User: The target is PTS glucose transporter subunit IIA from Criibacterium bergeronii.

Target sequence: MLFDFLKKSNKISVNSPVSGTVKNLSAVKDEAFSKGLLGNGLAVIPSSGEIYCPVDGTLVSVFSTGHAFGIRQENGVELILHIGVDTVRLKGKGFNSKVKQDQSVKKGDLLTICDFQLIRDSGYETDVILVVSNCSEDKMNFLVSENDKVDKTTDILEISE

Starting nanobody, numbered sequentially along the chain: QVQLQESGGGLVQAGGSLRLSCAASGSISASSSMGWYRQAPGKQRELVAAIRAIGRAIYANSVKGRFTISRDNAANTVYLQMNSLKPEDTAVYYCNVVERDPDEGIANYWGQGTQVTVSS

A model of the two together, with the target as the first chain:
Amino acid sequence: MLFDFLKKSNKISVNSPVSGTVKNLSAVKDEAFSKGLLGNGLAVIPSSGEIYCPVDGTLVSVFSTGHAFGIRQENGVELILHIGVDTVRLKGKGFNSKVKQDQSVKKGDLLTICDFQLIRDSGYETDVILVVSNCSEDKMNFLVSENDKVDKTTDILEISE
Amino acid sequence: QVQLQESGGGLVQAGGSLRLSCAASGSISASSSMGWYRQAPGKQRELVAAIRAIGRAIYANSVKGRFTISRDNAANTVYLQMNSLKPEDTAVYYCNVVERDPDEGIANYWGQGTQVTVSS
């Protein structure tokens, strides 16, 4: 019984998409994220503008405004990476996407460069939000806590297959 | 375009039960959240319960243990079983779908609402 359970354990690590400070998902000022309606995850308050791919996979969506990305791993796990709160209203201002729909990507690939000072000056929260949209919560193990400093090489989350 | 149709509301005595259902017309994402909000007179709309296709149900504290949400993904239908109803549960109940939208980010769809009235 125990060995059968262990045989199915295959863990995928997820890196931080940005340098910054970890923020609990529940503290994000958007109910769709903070109440877990789109999945469980966390946010990072960014200290720099470079946004990196947190996992190997395929960009199943690249929003035309450049503020959000859908990433699917080969095992079918999907992540939503959403930059800021209500930032779709900037209509692409402050976002410089470096990737295209359906592109294959690897951990650490640059996805976009964000002008977070412009985003803040426009009145928007800058939280970089990462959620796993199609995974049961009991398969997720967080490796960081609120207020931890992270960068693109920091493992923030493990997903059990 | 997604349209939501609620049913199952009505008048019930305190301690009674009702079952709400909401069918979505059109295609919704498998990663969507389906759920229920309610609005009592003079109060703000509040989340009652929500459920993704995969994951645990989410409940407001005031309804935990009394309400059960469930979802039929093949039928794009969400249900709310409401037991041990109290007068404080009196409200218009709105079906809600939240999903990722490739052009607008997050899309919210709302039903027209169904009245639930719990008499003492």

Reply: All structures and binding effects discussed here are predicted, and none is measured.

User: Is complex formation favoured or disfavoured by the binder mutations G55D+D101Y?

Reply: Disfavoured, by prediction, so the starting design remains the incumbent. Asp55 in CDR2 sits near the target's Glu137, while Tyr101 in CDR3 only grazes target Phe63, as the aspartate does. The binder's Arg52 loses its salt bridge to Glu137 and its packing against target Leu38 and Gly39. An added negative charge beside a glutamate may be unwelcome, but the two mutations cannot be separated.

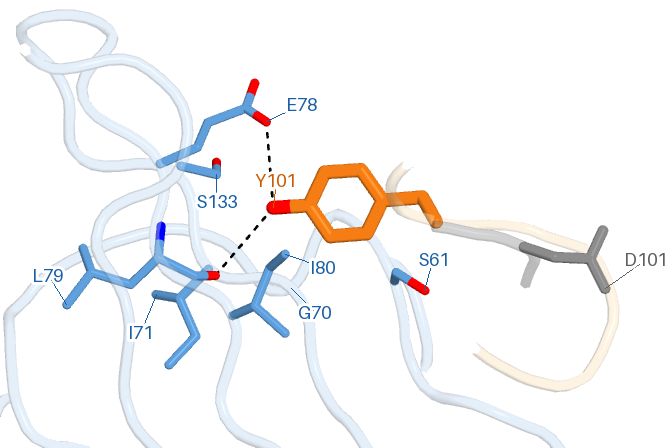
D101Y near target Ser61, Glu78 and Ile80, with the old side chain gray, the new one orange and target residues blue. Throughout, dashed lines are the polar contacts of just the one model drawn; some don't hold up in repeat predictions, and the text doesn't count them.

User: Would the R100I mutant outcompete the incumbent for the target?

Reply: Yes, by a wide predicted margin, and it becomes the incumbent. Arg100 in CDR3 hydrogen-bonds to the target's Ser61 and rests against its Ile80. Isoleucine gives up the bond but nestles among target Phe33, Leu38, Phe63 and Ile80. This hydrophobic patch probably suits a branched hydrocarbon much better than a charged group that is costly to remove from water.

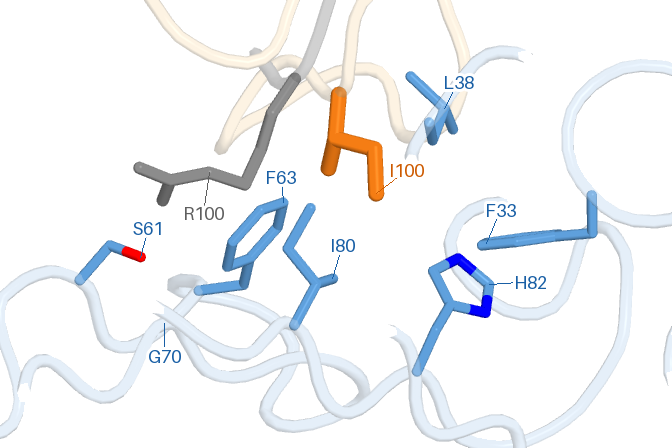
R100I among target Phe33, Leu38, Ser61, Phe63 and Ile80.

User: Sort E104P+G105F into one of three bins: stronger binder, weaker binder, or no change.

Reply: Weaker binder, as modelled. In CDR3, Pro104 loses the glutamate's faint contact with target Val88. Gly105 only skims the surface, whereas Phe105 reaches target Phe63, Ala68, Ile80 and His82. That added packing does not explain the decline. The loop may be strained, and the binder's Arg56 also trades a salt bridge with target Glu137 for a backbone hydrogen bond.

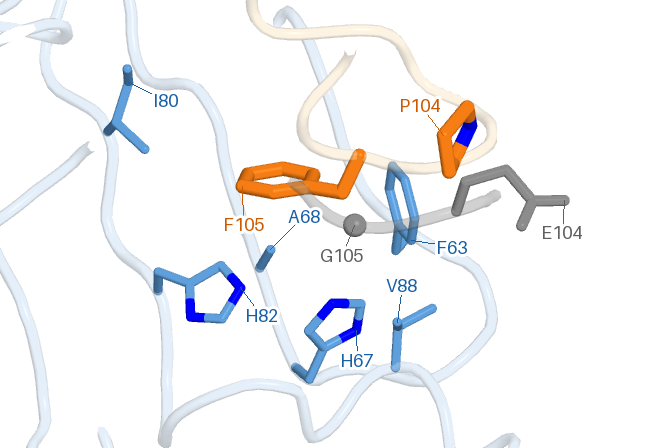
E104P+G105F beside target Phe63, His67, His82 and Val88.

User: Does S32R+I106F favour or disfavour the complex?

Reply: It strongly disfavours it in the prediction. Neither serine nor arginine at CDR1 position 32 engages the target consistently. In CDR3, Phe106 keeps the isoleucine's contacts with target Ala32 and Phe33 and adds Leu38. However, hydrogen bonds disappear from binder Tyr37 to target Glu31 and from binder Arg52 to the target's Ser133 backbone, suggesting that the extra bulk shifts how the nanobody sits.

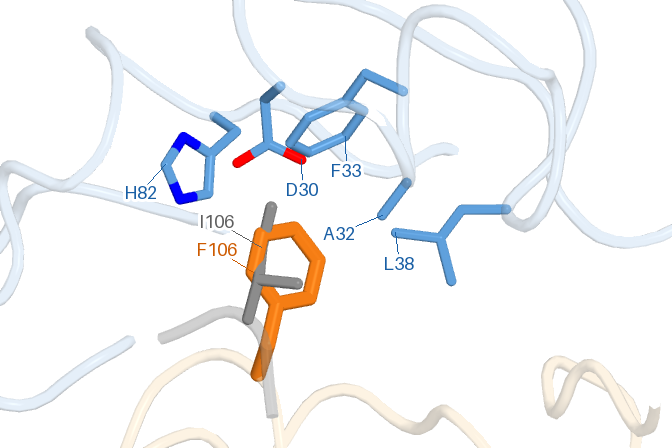
I106F near target Ala32, Phe33 and Leu38.

User: Would R52L+I100G outcompete the incumbent?

Reply: No, it is expected to lose heavily. The mutant cannot be placed reliably on the target, so only the old contacts offer clues. Leucine cannot reproduce the side-chain hydrogen bond from CDR2's Arg52 to target Ser133, and glycine strips away the Ile100 side chain that fills the hydrophobic patch. Either loss could matter.

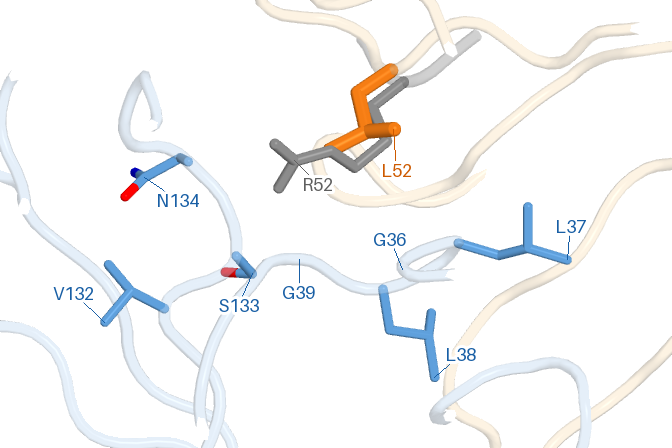
R52L near target Leu37, Gly39 and Ser133.

User: Which bin does I106L belong in: stronger, weaker or unchanged?

Reply: Weaker predicted binder. Ile106 lies against target Ala32 and Phe33, but leucine retains only Ala32. A new contact between binder Val98 and target Leu38 does not compensate. Since the two side chains match in size and are similarly hydrophobic, shape probably determines the fit against Phe33.

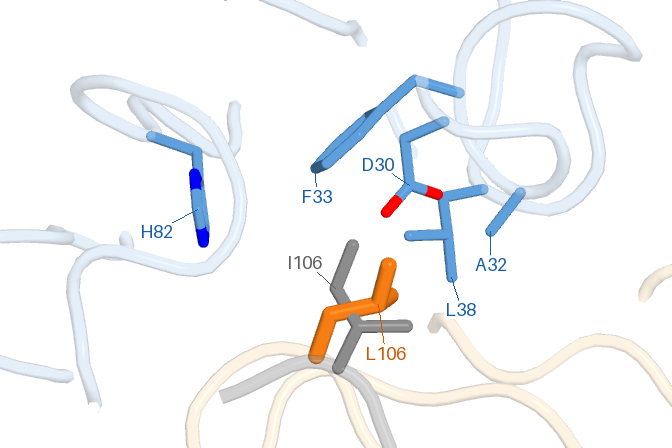
I106L beside target Ala32, Phe33 and His82.

User: Is complex formation favoured or disfavoured by D101S?

Reply: Neither; computed formation is essentially unaffected, and the incumbent keeps Asp101. Both aspartate and serine make only glancing contact with target Phe63, so the charge at this CDR3 position seems to contribute little.

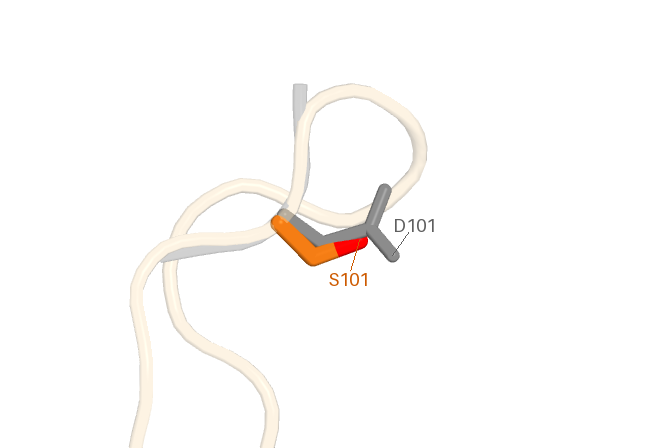
D101S, with no target residue near enough to draw.

User: Would R52M+R56Y beat the incumbent to the target?

Reply: No, it is predicted to lose. In CDR2, Met52 only brushes the surface where arginine presses against target Leu37 and Gly39 and bonds to the Ser133 backbone. Tyr56 replaces the salt bridge to target Glu137 with a hydrogen bond and adds packing against Ser136. Methionine's lack of a side-chain hydrogen-bond donor is a plausible cause, though the tyrosine may share responsibility.

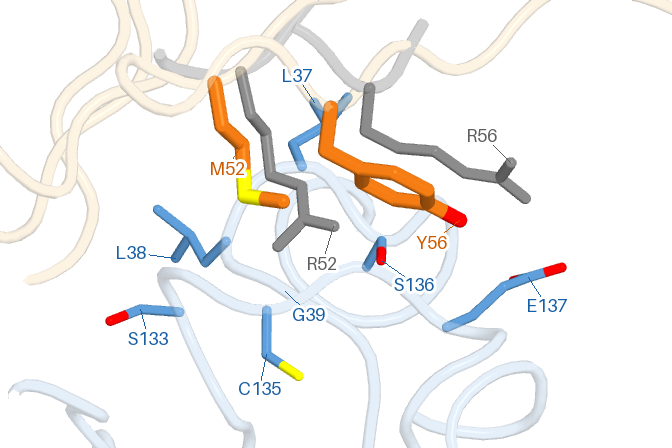
R52M+R56Y with target Leu37, Ser133, Ser136 and Glu137.

User: How would you sort E104G+N108H: stronger, weaker or no change?

Reply: Stronger binder, by prediction, and both CDR3 mutations join the incumbent. Where Glu104 merely grazes target Val88, Gly104 forms a backbone hydrogen bond with target His67. Glycine's conformational freedom may let the main chain turn toward that histidine. His108 lightly meets target Ala32, whereas the asparagine has no lasting contact, so it could also contribute.

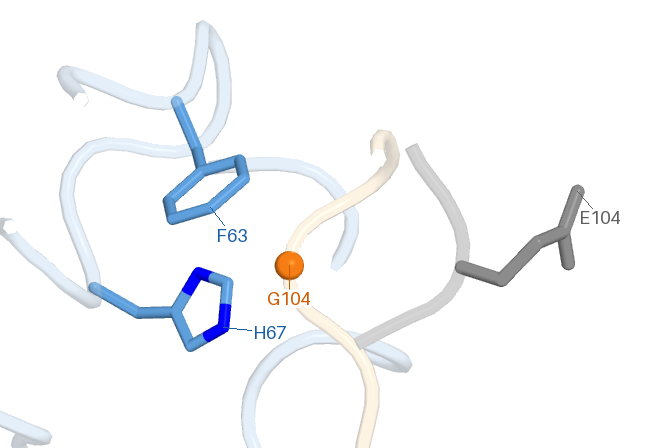
E104G near target Phe63 and His67, with the old binder laid onto the new pose.

User: Is the complex favoured or disfavoured by S31H+S33W?

Reply: Heavily disfavoured in the model, with no dependable binding arrangement. In the incumbent's CDR1, Ser31 sits loosely beside target Leu37, Leu38, Ile80 and Ser133, while Ser33 tucks against Leu37 and hydrogen-bonds to its backbone. There may be too little room for aromatic rings at one or both positions.

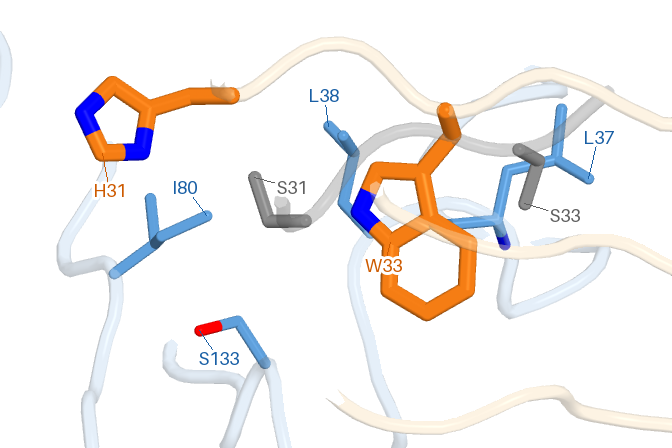
S31H+S33W near target Leu37, Leu38, Ile80 and Ser133.

User: Would the S33Q+D101I mutant outcompete the incumbent?

Reply: No, it is predicted to fall far behind, and its placement is too uncertain to read new contacts. Binder Ser33 bonds to the target's Leu37 backbone, while Asp101 hardly meets target Phe63 and tolerates serine. That makes glutamine's length the likelier problem, although Ile101 is not cleared.

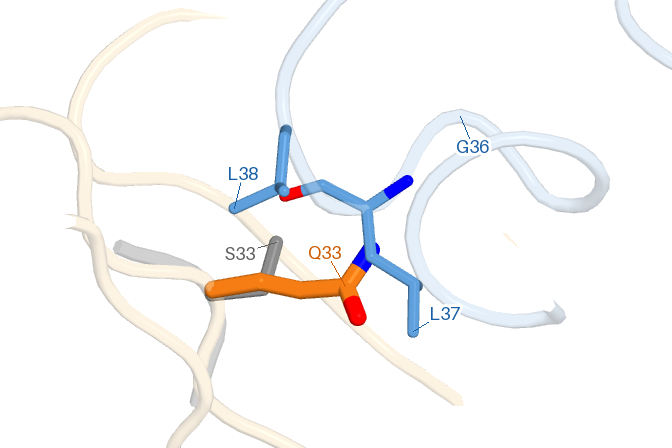
S33Q beside target Gly36, Leu37 and Leu38, with the mutant laid onto the earlier design's pose.

User: Sort I58Q+E99L: stronger binder, weaker binder, or no change?

Reply: No appreciable change in predicted binding, so neither mutation is kept. In CDR2, Gln58 exchanges the isoleucine's packing against target Gly36 for a hydrogen bond to the Lys35 backbone, perhaps an even trade. CDR3 position 99 stays at the fringe of target Leu38 whether it is charged or hydrophobic.

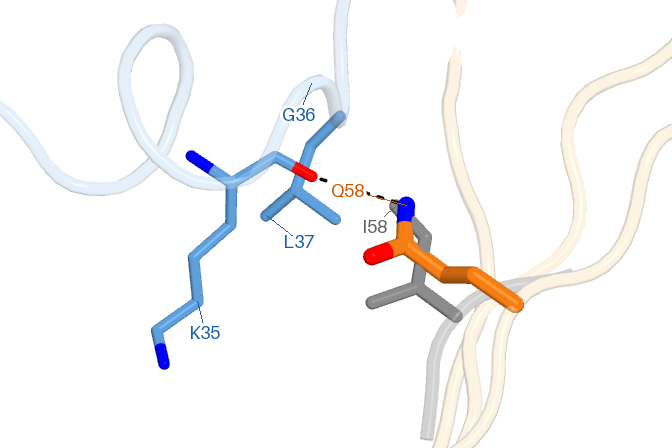
I58Q alongside target Lys35, Gly36 and Leu37.

User: Does S33N+D103S favour or disfavour complex formation?

Reply: Neither, according to the prediction, and the incumbent stands. Asn33 preserves both the serine's packing against target Leu37 and its bond to that backbone, so a compact polar side chain seems acceptable. In CDR3, Ser103 remains as loosely associated as the aspartate with target Phe63, Thr65, His67 and Val88.

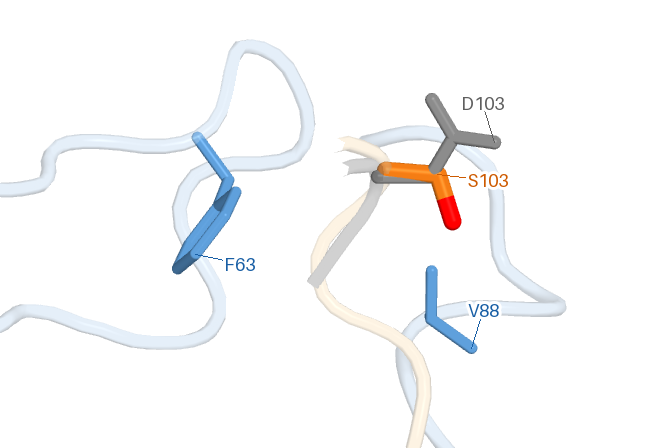
D103S near target Phe63 and Val88.

User: Would R56V+G105A win a competition with the incumbent?

Reply: Yes, it is expected to, and it becomes the new incumbent. Val56 gives up the arginine's salt bridge with target Glu137 and settles against Ser136. Ala105, like the glycine, just skims target Val88. Meanwhile, binder Arg52 gains a hydrogen bond to the target's Cys135 backbone, and binder Ile58 meets target Leu37. A shorter residue at 56 may let CDR2 seat more snugly, but neither mutation is assessed alone.

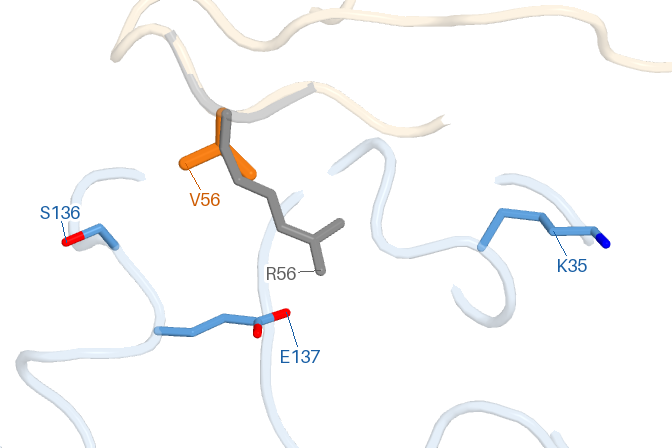
R56V near target Lys35, Ser136 and Glu137.

User: Where does D101E+G104S fall: stronger, weaker or unchanged?

Reply: Weaker, as computed. Glu101 stays peripheral to target Phe63, and Ser104 loses the glycine's backbone hydrogen bond to target His67. New bonds from binder Asp103 to target Ser64 do not make up the difference. This fits the idea that position 104 needs glycine's flexibility, without ruling out a cost from Glu101.

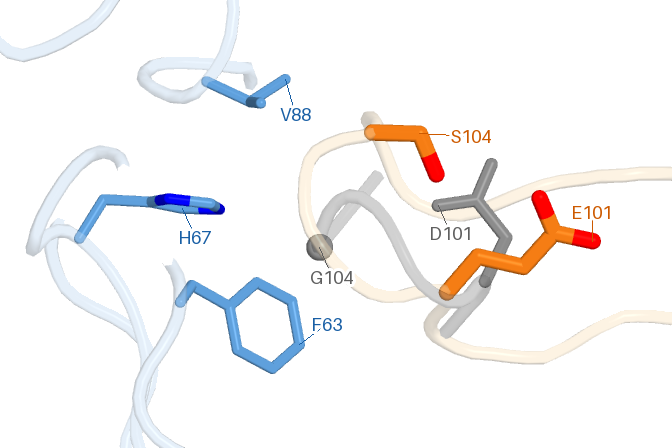
D101E+G104S with target Phe63, His67 and Val88.

User: Is complex formation favoured or disfavoured by R52L+I106P?

Reply: Disfavoured, the prediction says. Leu52 still leans on target Leu37 but loses the arginine's contact with Gly39 and its bonds to the Ser133 and Cys135 backbones. Pro106 keeps the isoleucine's contact with target Phe33 and adds His82. Nonpolar packing apparently cannot replace those bonds, though proline may also constrain CDR3 unhelpfully.

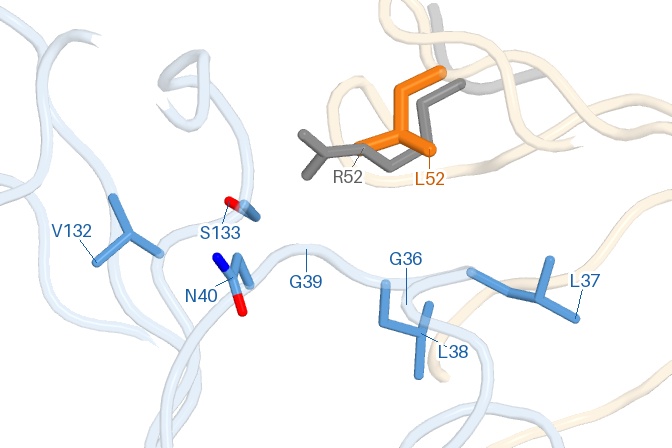
R52L beside target Leu37, Gly39, Asn40 and Ser133.

User: Would S33L outcompete the incumbent?

Reply: No, its predicted binding is much weaker. Leu33 retains the serine's contact with target Leu37, but its side chain cannot hydrogen-bond to the backbone. The framework suffers too, as binder Tyr37 loses its bond to target Glu31 and binder Leu47 parts from target Lys35. Given that the similarly sized asparagine is tolerated, polarity probably matters here as well as bulk.

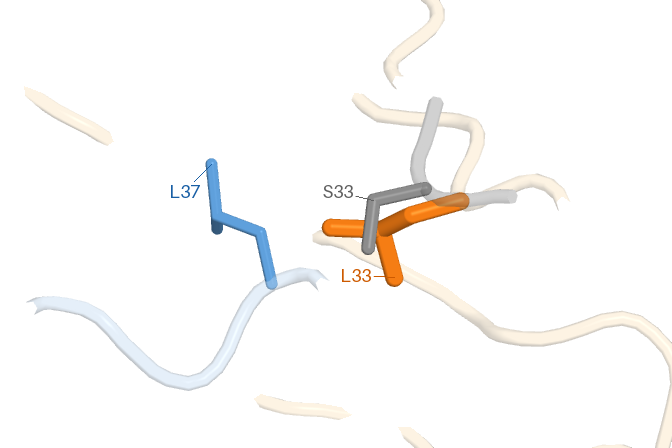
S33L next to target Leu37.

User: Sort R52Y+G104N into stronger binder, weaker binder, or no change.

Reply: A far weaker binder, as modelled. Tyr52 bonds to the backbone at target Gly36 and Gly39 instead of the arginine's partners, Ser133 and Cys135. Asn104 loses the glycine's bond to target His67, and binder Tyr37 loses its bond to target Glu31. The redirected bonds seem a poor substitute, but either mutation could drive the decline.

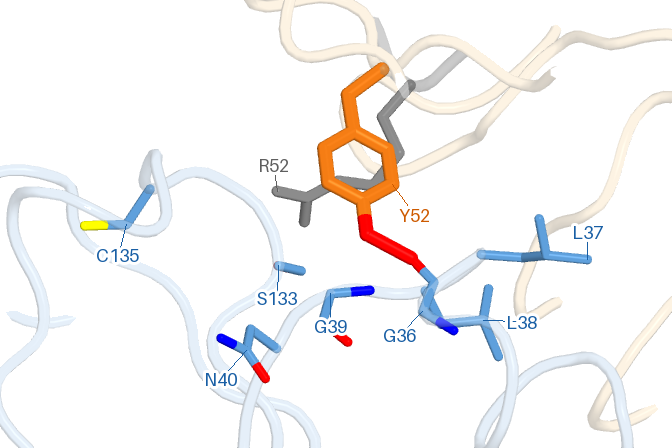
R52Y among target Gly36, Gly39, Ser133 and Cys135.

User: Which design comes out best overall?

Reply: The incumbent carrying R56V+R100I+E104G+G105A+N108H, which has a confidently modelled interface and is predicted to bind far better than the starting nanobody.

Its sequence: QVQLQESGGGLVQAGGSLRLSCAASGSISASSSMGWYRQAPGKQRELVAAIRAIGVAIYANSVKGRFTISRDNAANTVYLQMNSLKPEDTAVYYCNVVEIDPDGAIAHYWGQGTQVTVSS

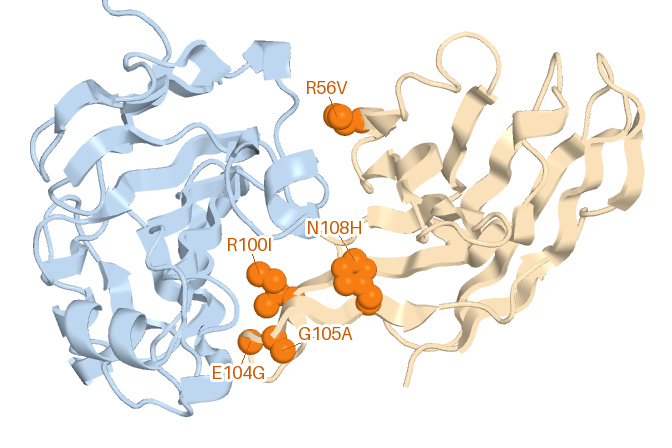
The whole final complex, with the target pale blue, the binder pale orange and the side chains that differ from the start as orange spheres.

User: What does this target want from a binder?

Reply: Most clearly, the predictions favour a branched hydrophobic residue at binder position 100, where isoleucine covers target Leu38, Phe63 and Ile80. They also prefer isoleucine at 106 against target Phe33, and a small polar residue at 33 that bonds to the target's Leu37 backbone.

Paired mutations give less direct support to Arg52 reaching the target backbone at Ser133 and Cys135, a compact Val56 against target Ser136, and a flexible Gly104 bonding to target His67. The framework's Tyr37 and Leu47 complete the interface at target Glu31 and Lys35.

The predictions argue against long or hydrophobic side chains at binder position 33 and against replacing Arg52, Gly104 or Ile106. Extra packing tends not to pay when it comes at the expense of hydrogen bonds to the target's backbone.